# Redesigning a minibinder against a histidine-containing phosphotransfer protein

The target is a histidine-containing phosphotransfer protein, or possibly one domain of it, from the Moraceae, the mulberry and fig family. The site is a largely helical surface that mixes nonpolar, small polar and charged residues. Our binder has 64 residues.

Target sequence: MEPNSTDPLREQLAIMRNSLLDEKMLDIHFRLLETLELENKEKPNFVEDTMNMYFESSAEKIAIFEDALENPPSDFSDLKRHIYQFKGSSGSVGAIKVMNEVVRLIECIDKGDIEGAKIVVQHIKKERDTLEGRLEPYFQVSFRSNYQKSIFDSLY

Starting binder: DDDDDDEAKEIVAVLIFGLLFYYNDIDDDDDDDVEKARDEAIEFAKEYSVSELIEIFQYLLKLF

Backbone model:
């Protein structure tokens, strides 16, 4: 099991990730991402790249939700498609607090509760922003760990 | 190492299935249909490399 048995950066990453799991900010799907990164040496930044794709897409989705709720369309089909897309991406990366709020958004839309939906979108935005902020130090440690390994591999 | 590759393929298949499952909002009052769909995704993934499956997952994530 590898060079990380005495690697303090790897231990720090595990502590940070376990804290996020214990707080329910992430679920087991994030661990699956980490496992893939370790097993696929061709993509050493896989977890960070994947989460950045998620955060960029989520920001676009939230803007779509905000615009639609301020100027409600006569047909919510396109909005619901975007909401379900966001539910899918949130679930797949382990953003469970965000996903749970997206489910609440669907419930508001199904009931025609537009004012409730606006409130839930702000909760989604807060949970998404909180998760991104909590992962920033995790990825800084991950970058240092990968940089040290890259320098070692280039010497031999 | 080959066993690790098979595990990685199953993990990526589960991630892709989860993304599509949550997106489609499959009715969970039929657990047999959900399990069958997951097993079919795992069988489908056996035709691809781990790297190809990862590219598919990330492509879907960006599309969503």
């Amino acid at each position: 099991m590898e060079p990380n048995s005495t690697d303090p950066l790897r231990e720090q990453l595990a502590i940070m990730r376990n804290s996020l799991l214990d707080e329910k900010m992430l679920d087991i799907h994030f661990r699956l991402l980490e496992t893939l990164e370790l097993e696929n040496k061709e993509k050493p930044n896989f977890v960070e790249d994947t989460m950045n794709m998620y955060f960029e897409s989520s920001a676009e989705k939230i803007a779509i939700f905000e615009d639609a709720l301020e100027n409600p369309p006569s047909d919510f089909s396109d909005l619901k498609r975007h909401i379900y897309q966001f539910k899918g991406s949130s679930g797949s990366v382990g953003a469970i607090k965000v996903m749970n709020e997206v489910v609440r958004l669907i419930e508001c839309i199904d009931k025609g509760d537009i004012e409730g939906a606006k409130i839930v979108v702000q909760h989604i935005k807060k949970e998404r922003d909180t998760l991104e902020g909590r992962l920033e130090p995790y990825f800084q440690v991950s970058f240092r760990s990968n940089y040290q390994k890259s320098i070692f591999d280039s010497l031999y | 190492d080959d066993d690790d590759d098979d595990e990685a393929k199953e993990i990526v298949a589960v991630l892709i299935f989860g993304l599509l499952f949550y997106y489609n909002d499959i009715d969970d009052d039929d657990d047999d249909d959900v399990e069958k769909a997951r097993d079919e995704a795992i069988e489908f993934a056996k035709e691809y490399s781990v790297s190809e499956l990862i590219e598919i997952f990330q492509y879907l994530l960006k599309l969503f």

All structures and outcomes here come from a structural model, so they are plausible predictions that no experiment has checked.

The binder's first helix runs past the target's Leu32 and Leu36 toward Tyr84 and Lys87. Its third helix faces the target's Phe46, Thr50 and Met53. Each mutant is made from the best design so far, the incumbent, and compared with it.

## F57W + Q58D

Carrying F57W + Q58D, the design is predicted to be a weaker binder than the incumbent, which stays. At binder position 57, tryptophan reaches the target's Thr50 but loses Leu33. Asp58 gains a salt bridge to the target's Lys43, giving up glutamine's contacts with Phe46 and Met53 and its hydrogen bond to Thr50. A charge may be poor compensation for leaving that nonpolar patch.

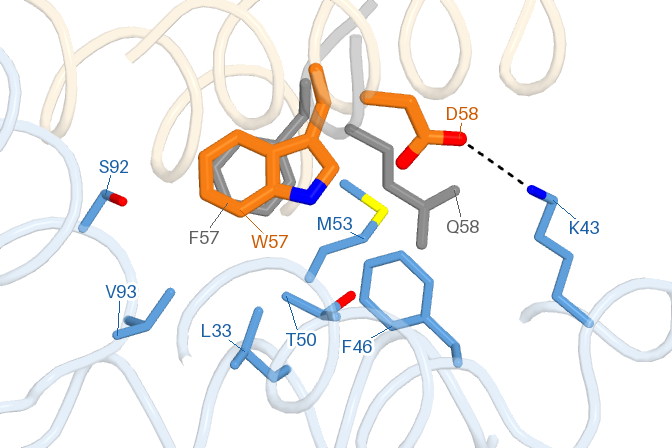
F57W + Q58D near the target's Leu33, Lys43, Phe46 and Met53, with old side chains gray, new ones orange and target residues blue. The close-ups each come from a single predicted structure, whose polar contacts are dashed; the description keeps to bonds found in a majority of the models.

## L19M + Y22N + Q58L

The binder is altered by L19M + Y22N + Q58L. Its predicted grip tightens, and this mutant becomes the incumbent. The binder's flexible Met19 extends beyond the target's Ser92 to Gly88 and Ser89. Asn22 keeps the target's Lys87 but lets go of Gly91 and Met99. Leu58 sacrifices a hydrogen bond while offering the target's Phe46 and Met53 a fully nonpolar partner. The improvement belongs to the combination.

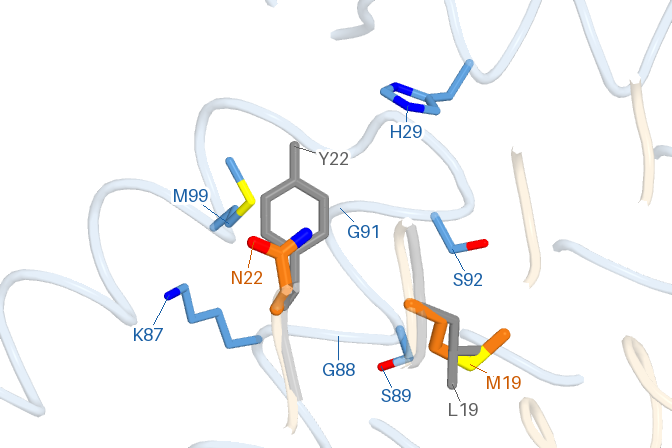
Y22N and L19M beside the target's Lys87, Gly88, Ser89, Ser92 and Met99.

## L61A + F64L

The L61A + F64L mutant is predicted to bind far less tightly and is set aside. The model cannot place it reliably on the target. In the incumbent, Leu61 rests against the target's Thr50, Ser89 and Val93, while Phe64 lies against Gln85. Shrinking both plausibly removes much of the support for the binder's C-terminal end.

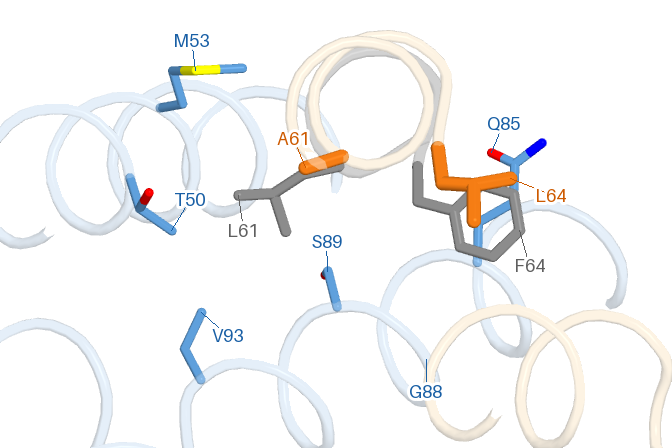
F64L and L61A with the target's Thr50, Met53, Gln85, Ser89 and Val93.

## D4L + F57Y

Per the model, D4L + F57Y probably boosts affinity, and both replacements are carried forward. Leu4 only grazes the target's Glu39, but it removes a negative charge from beside that glutamate. The binder's Tyr57 keeps an aromatic ring against the target's Leu33 and Phe46, trading contact with Thr50 for a hydrogen bond to Ser92. Reduced repulsion, the new bond or both could account for the gain.

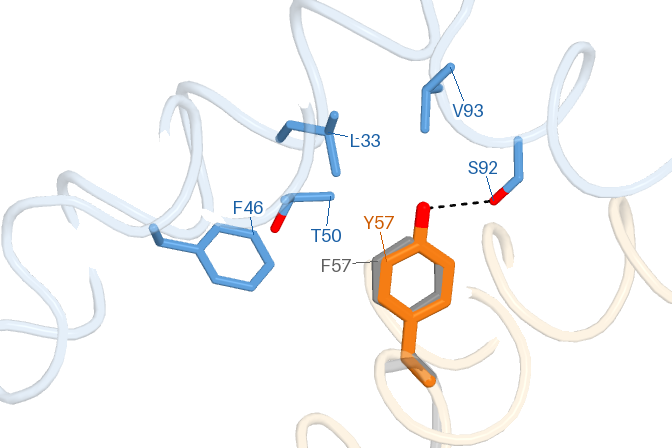
F57Y among the target's Leu33, Phe46, Thr50 and Ser92.

## A8L + L63E

Engineered into the incumbent, A8L + L63E is expected to leave binding about the same, so it is not adopted. Leu8 makes fuller contact with the target's Leu36 and Glu39 than alanine does, and the binder's Glu7 no longer meets Glu39. Binder position 63 stays marginal to the interface. The replacements may both be neutral, or they may cancel.

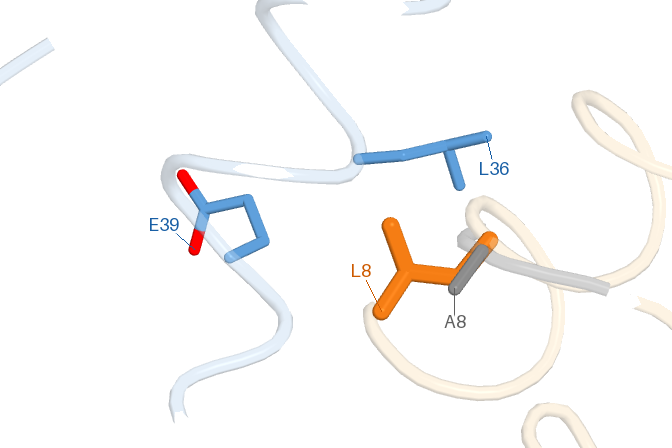
A8L next to the target's Leu36 and Glu39.

## D25L + F64A

With D25L + F64A, the design is computed to be a much weaker binder, and the incumbent stands. The binder's Asp25 forms a salt bridge with the target's Lys87 and a hydrogen bond with Tyr84; leucine can make neither. Ala64 retains a backbone hydrogen bond to the target's Ser57 but loses the one to Lys61, along with the Gly88 contact.

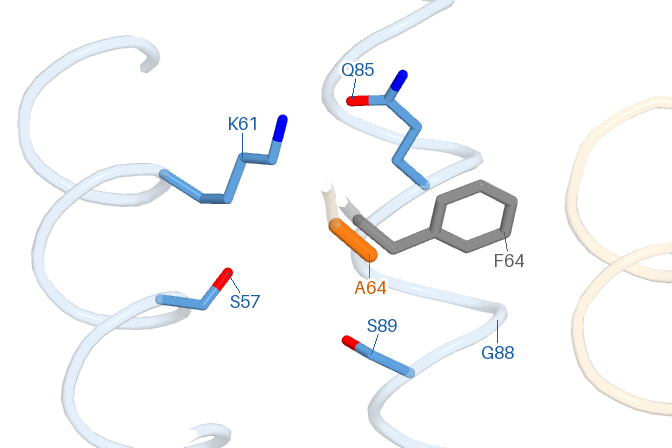
F64A near the target's Ser57, Lys61, Gln85 and Gly88.

## E7N + M19K + K62R

Altering the binder by E7N + M19K + K62R greatly loosens its modelled grip, so the mutant is dropped. Asn7 hydrogen-bonds to the target's Glu39, and Lys19 to Ser89 and the Gln85 backbone. However, Lys19 loses the target's Ser92, Arg62 largely withdraws from Met53, and the binder's Leu15 and Phe64 lose their backbone hydrogen bonds. Burying lysine's charge may cost more than the new bonds repay.

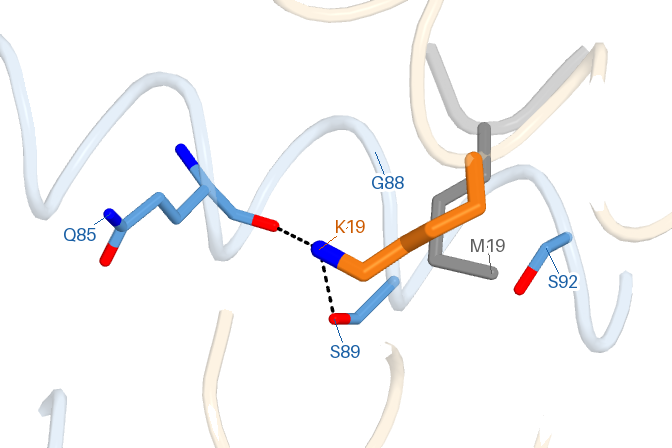
M19K with the target's Gln85, Gly88, Ser89 and Ser92.

## L4M + Y23L

The L4M + Y23L mutant is predicted to bind less tightly than the incumbent and is not kept. Met4, like leucine, just brushes the target's Glu39. Leu23 holds on to the target's Gln85 but loses Tyr84, which suggests that tyrosine's longer, flat side chain is better suited to spanning the two.

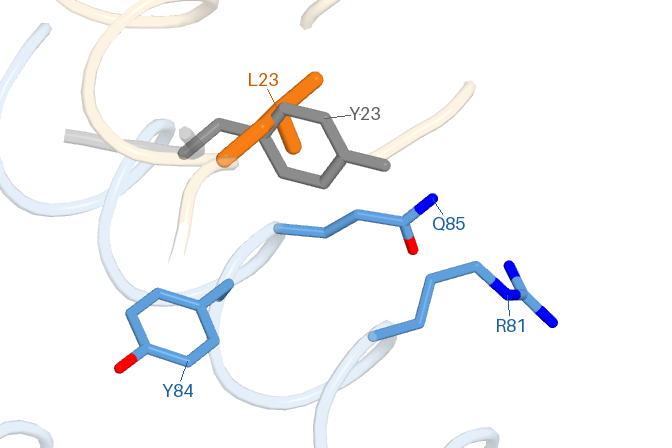
Y23L beside the target's Arg81, Tyr84 and Gln85.

## V12I + L15A

In the model, V12I + L15A sharply lowers affinity, leaving the incumbent in place. Ile12 meets the target's Leu36 just as valine does. Ala15 loses leucine's contacts with the target's His29 and Leu32, and the backbone hydrogen bond to Ser92. The gap at binder position 15 is the likelier cause, though it is not tested alone.

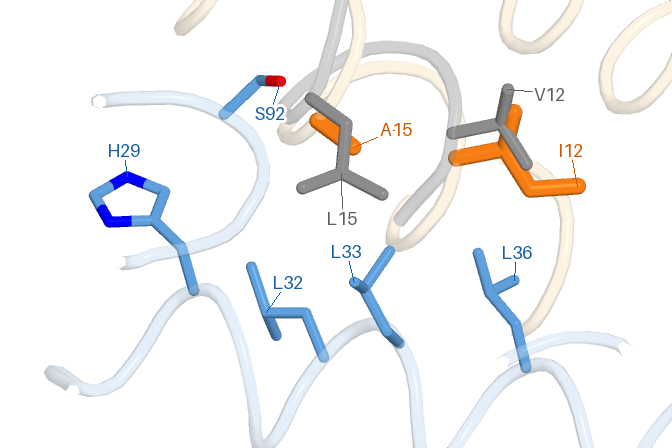
L15A and V12I facing the target's His29, Leu32, Leu33, Leu36 and Ser92.

## I11Y + D25N

Introduced into the incumbent, I11Y + D25N is expected to loosen binding and is not adopted. Tyr11 touches the same target residues as isoleucine: Leu32, Thr35 and Leu36. Asn25 still hydrogen-bonds to the target's Tyr84, but its salt bridge to Lys87 becomes an ordinary hydrogen bond. The missing charge may matter, as may the bulkier ring.

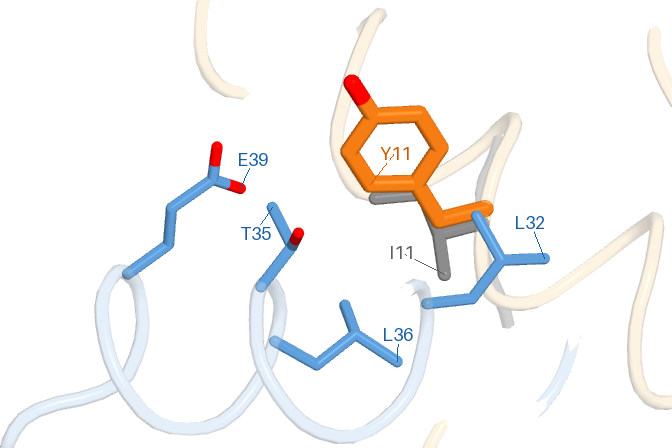
I11Y against the target's Leu32, Thr35 and Leu36.

## V12A + L61F + F64M

Carrying V12A + L61F + F64M, the design is predicted to be a weaker binder, and the incumbent remains. Ala12 scarcely reaches the target's Leu36. Phe61 keeps leucine's partners and adds the target's Tyr54, while Met64 loses the target's Gly88 and the backbone hydrogen bond to Ser57. Any benefit from the new ring seems outweighed by losses elsewhere.

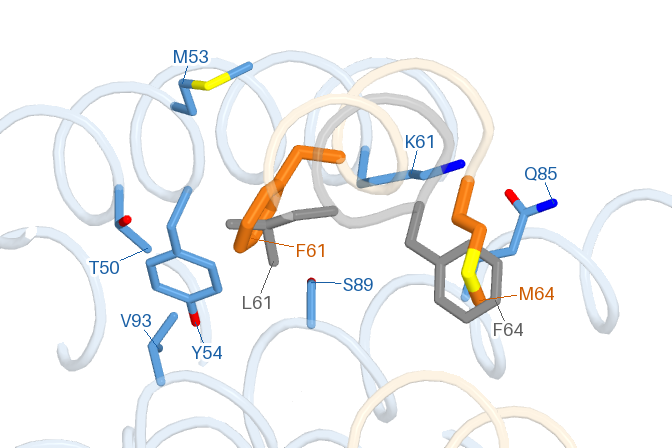
L61F and F64M near the target's Met53, Tyr54, Lys61, Gln85 and Ser89.

## A8D + I11F

The binder is changed by A8D + I11F. Its predicted hold slackens, and neither replacement is kept. Asp8 hydrogen-bonds to the target's Asn40 but brings a negative charge close to Glu39, a likely source of repulsion. Phe11, like tyrosine before it, finds no new target partner despite its size.

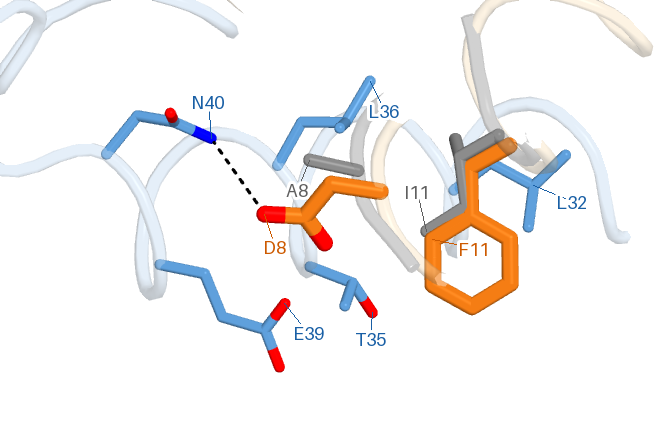
I11F and A8D with the target's Leu32, Thr35, Leu36, Glu39 and Asn40.

## I54G + F64L

The I54G + F64L mutant is computed to bind far less tightly and is discarded. No dependable bound structure emerges. Glycine removes the side chain that meets the target's Lys43 and may destabilize the binder's third helix. Leucine again replaces the terminal ring that lies against the target's Gln85 and Gly88.

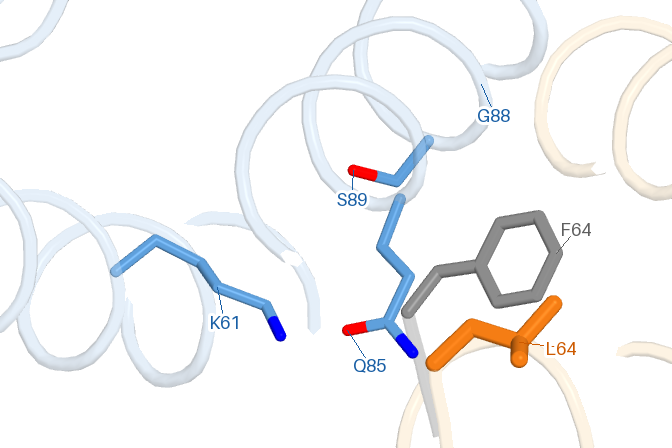
F64L beside the target's Lys61, Gln85, Gly88 and Ser89.

## M19H + D25M + Y57Q

According to the model, M19H + D25M + Y57Q probably lowers affinity greatly, so the incumbent stays. The binding mode is too uncertain to read new contacts. The mutant removes the methionine over the target's Gly88, the charge paired with Lys87 and the ring against Leu33 and Phe46, so the loss cannot be assigned to one position.

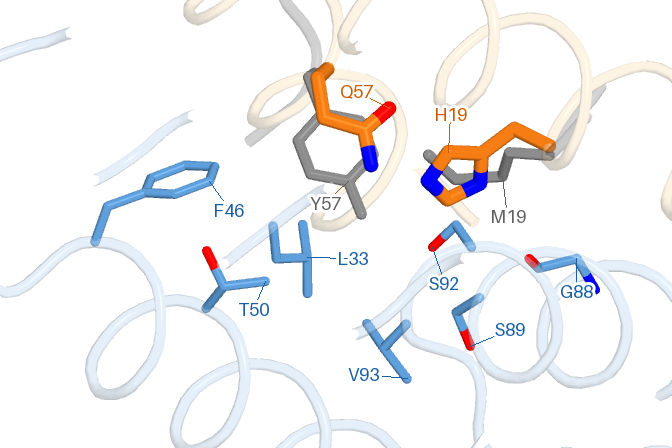
M19H and Y57Q among the target's Leu33, Phe46, Gly88, Ser89 and Ser92.

## L4T + F64V

Built into the incumbent, L4T + F64V is predicted to weaken binding and is set aside. Thr4 settles against the target's Glu39. Val64 loses the backbone hydrogen bonds to the target's Ser57 and Lys61, making only glancing contacts with residues such as Glu60, His82 and Gln85. The binder's Leu61 and Leu63 take over those bonds, suggesting a shifted terminus that compensates only partly.

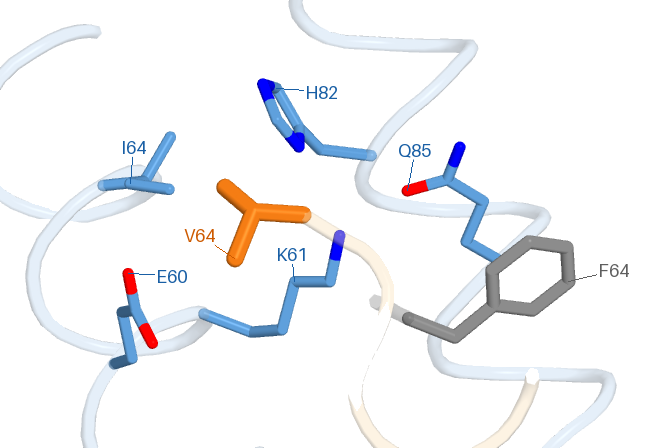
F64V near the target's Glu60, Lys61, His82 and Gln85, with the old binder laid onto the new pose.

## A8L + G18A

Carrying A8L + G18A, the design is expected to be a stronger binder, and it becomes the incumbent. Leu8 again lies against the target's Leu36 and Glu39. Ala18 reaches the target's His29, where glycine has no stable contact, and alanine also favors a helix. Nearby, the binder's Val14 and Leu15 gain the target's Leu32 and Leu33, respectively. Since A8L gives no net gain alongside L63E, G18A may be the decisive change, but neither is tested alone.

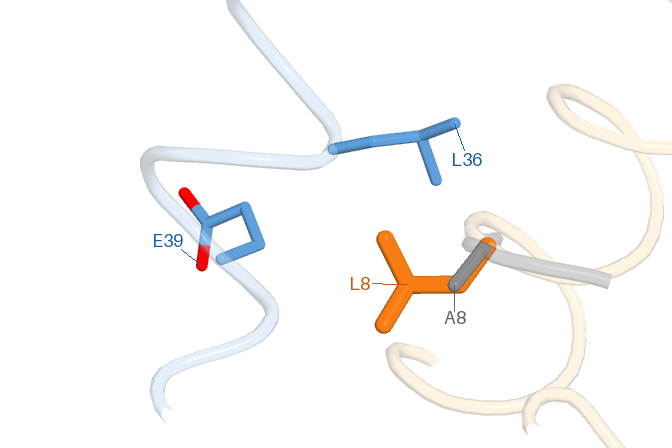
A8L alongside the target's Leu36 and Glu39.

## The resulting design

The best design overall combines D4L, A8L, G18A, L19M, Y22N, F57Y and Q58L. It is predicted to bind far better than the starting design, with a confidently modelled interface.

Final binder: DDDLDDELKEIVAVLIFAMLFNYNDIDDDDDDDVEKARDEAIEFAKEYSVSELIEIYLYLLKLF

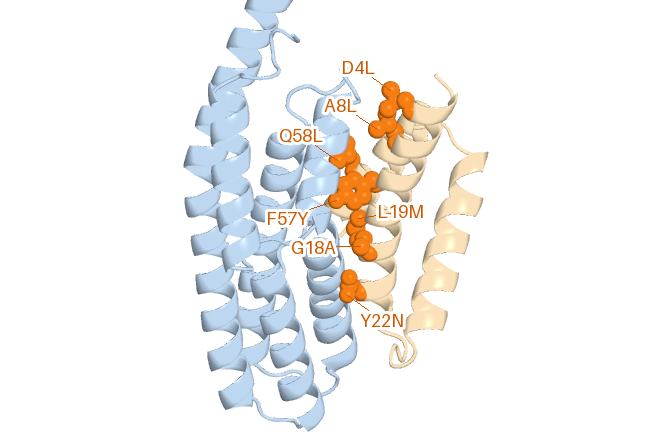
The final complex, with the target pale blue, the binder pale orange and side chains that differ from the start as orange spheres.

## What this target wants from a binder

Every mutant combines replacements, so preferences at single positions are inferences. On the binder's first helix, the predictions favor aliphatic side chains, Leu8, Ile11, Val12, Leu15 and Ala18, along the target's surface from His29 to Leu36. They also favor flexible, uncharged Met19 over the target's Gly88 and Ser92, aromatic Tyr23 against Tyr84, and acidic Asp25 opposite Lys87.

On the third helix, the predictions favor Tyr57, with its ring against the target's Phe46 and its hydroxyl available to Ser92. Nonpolar Ile54, Leu58 and Leu61 cover the target's surface from Lys43 to Met53. The binder's terminal Phe64 looks worth keeping, since every mutant that replaces it has lower predicted affinity.

The predictions argue against shrinking binder positions 15, 54, 61 or 64, placing a ring at 11, or removing the charge at 25. They also disfavor lysine at 19, aspartate at 58, and acidic residues at 4 or 8, near the target's Glu39. A new hydrogen bond or salt bridge is not enough in itself: the favored designs keep their nonpolar contacts as they add polar ones.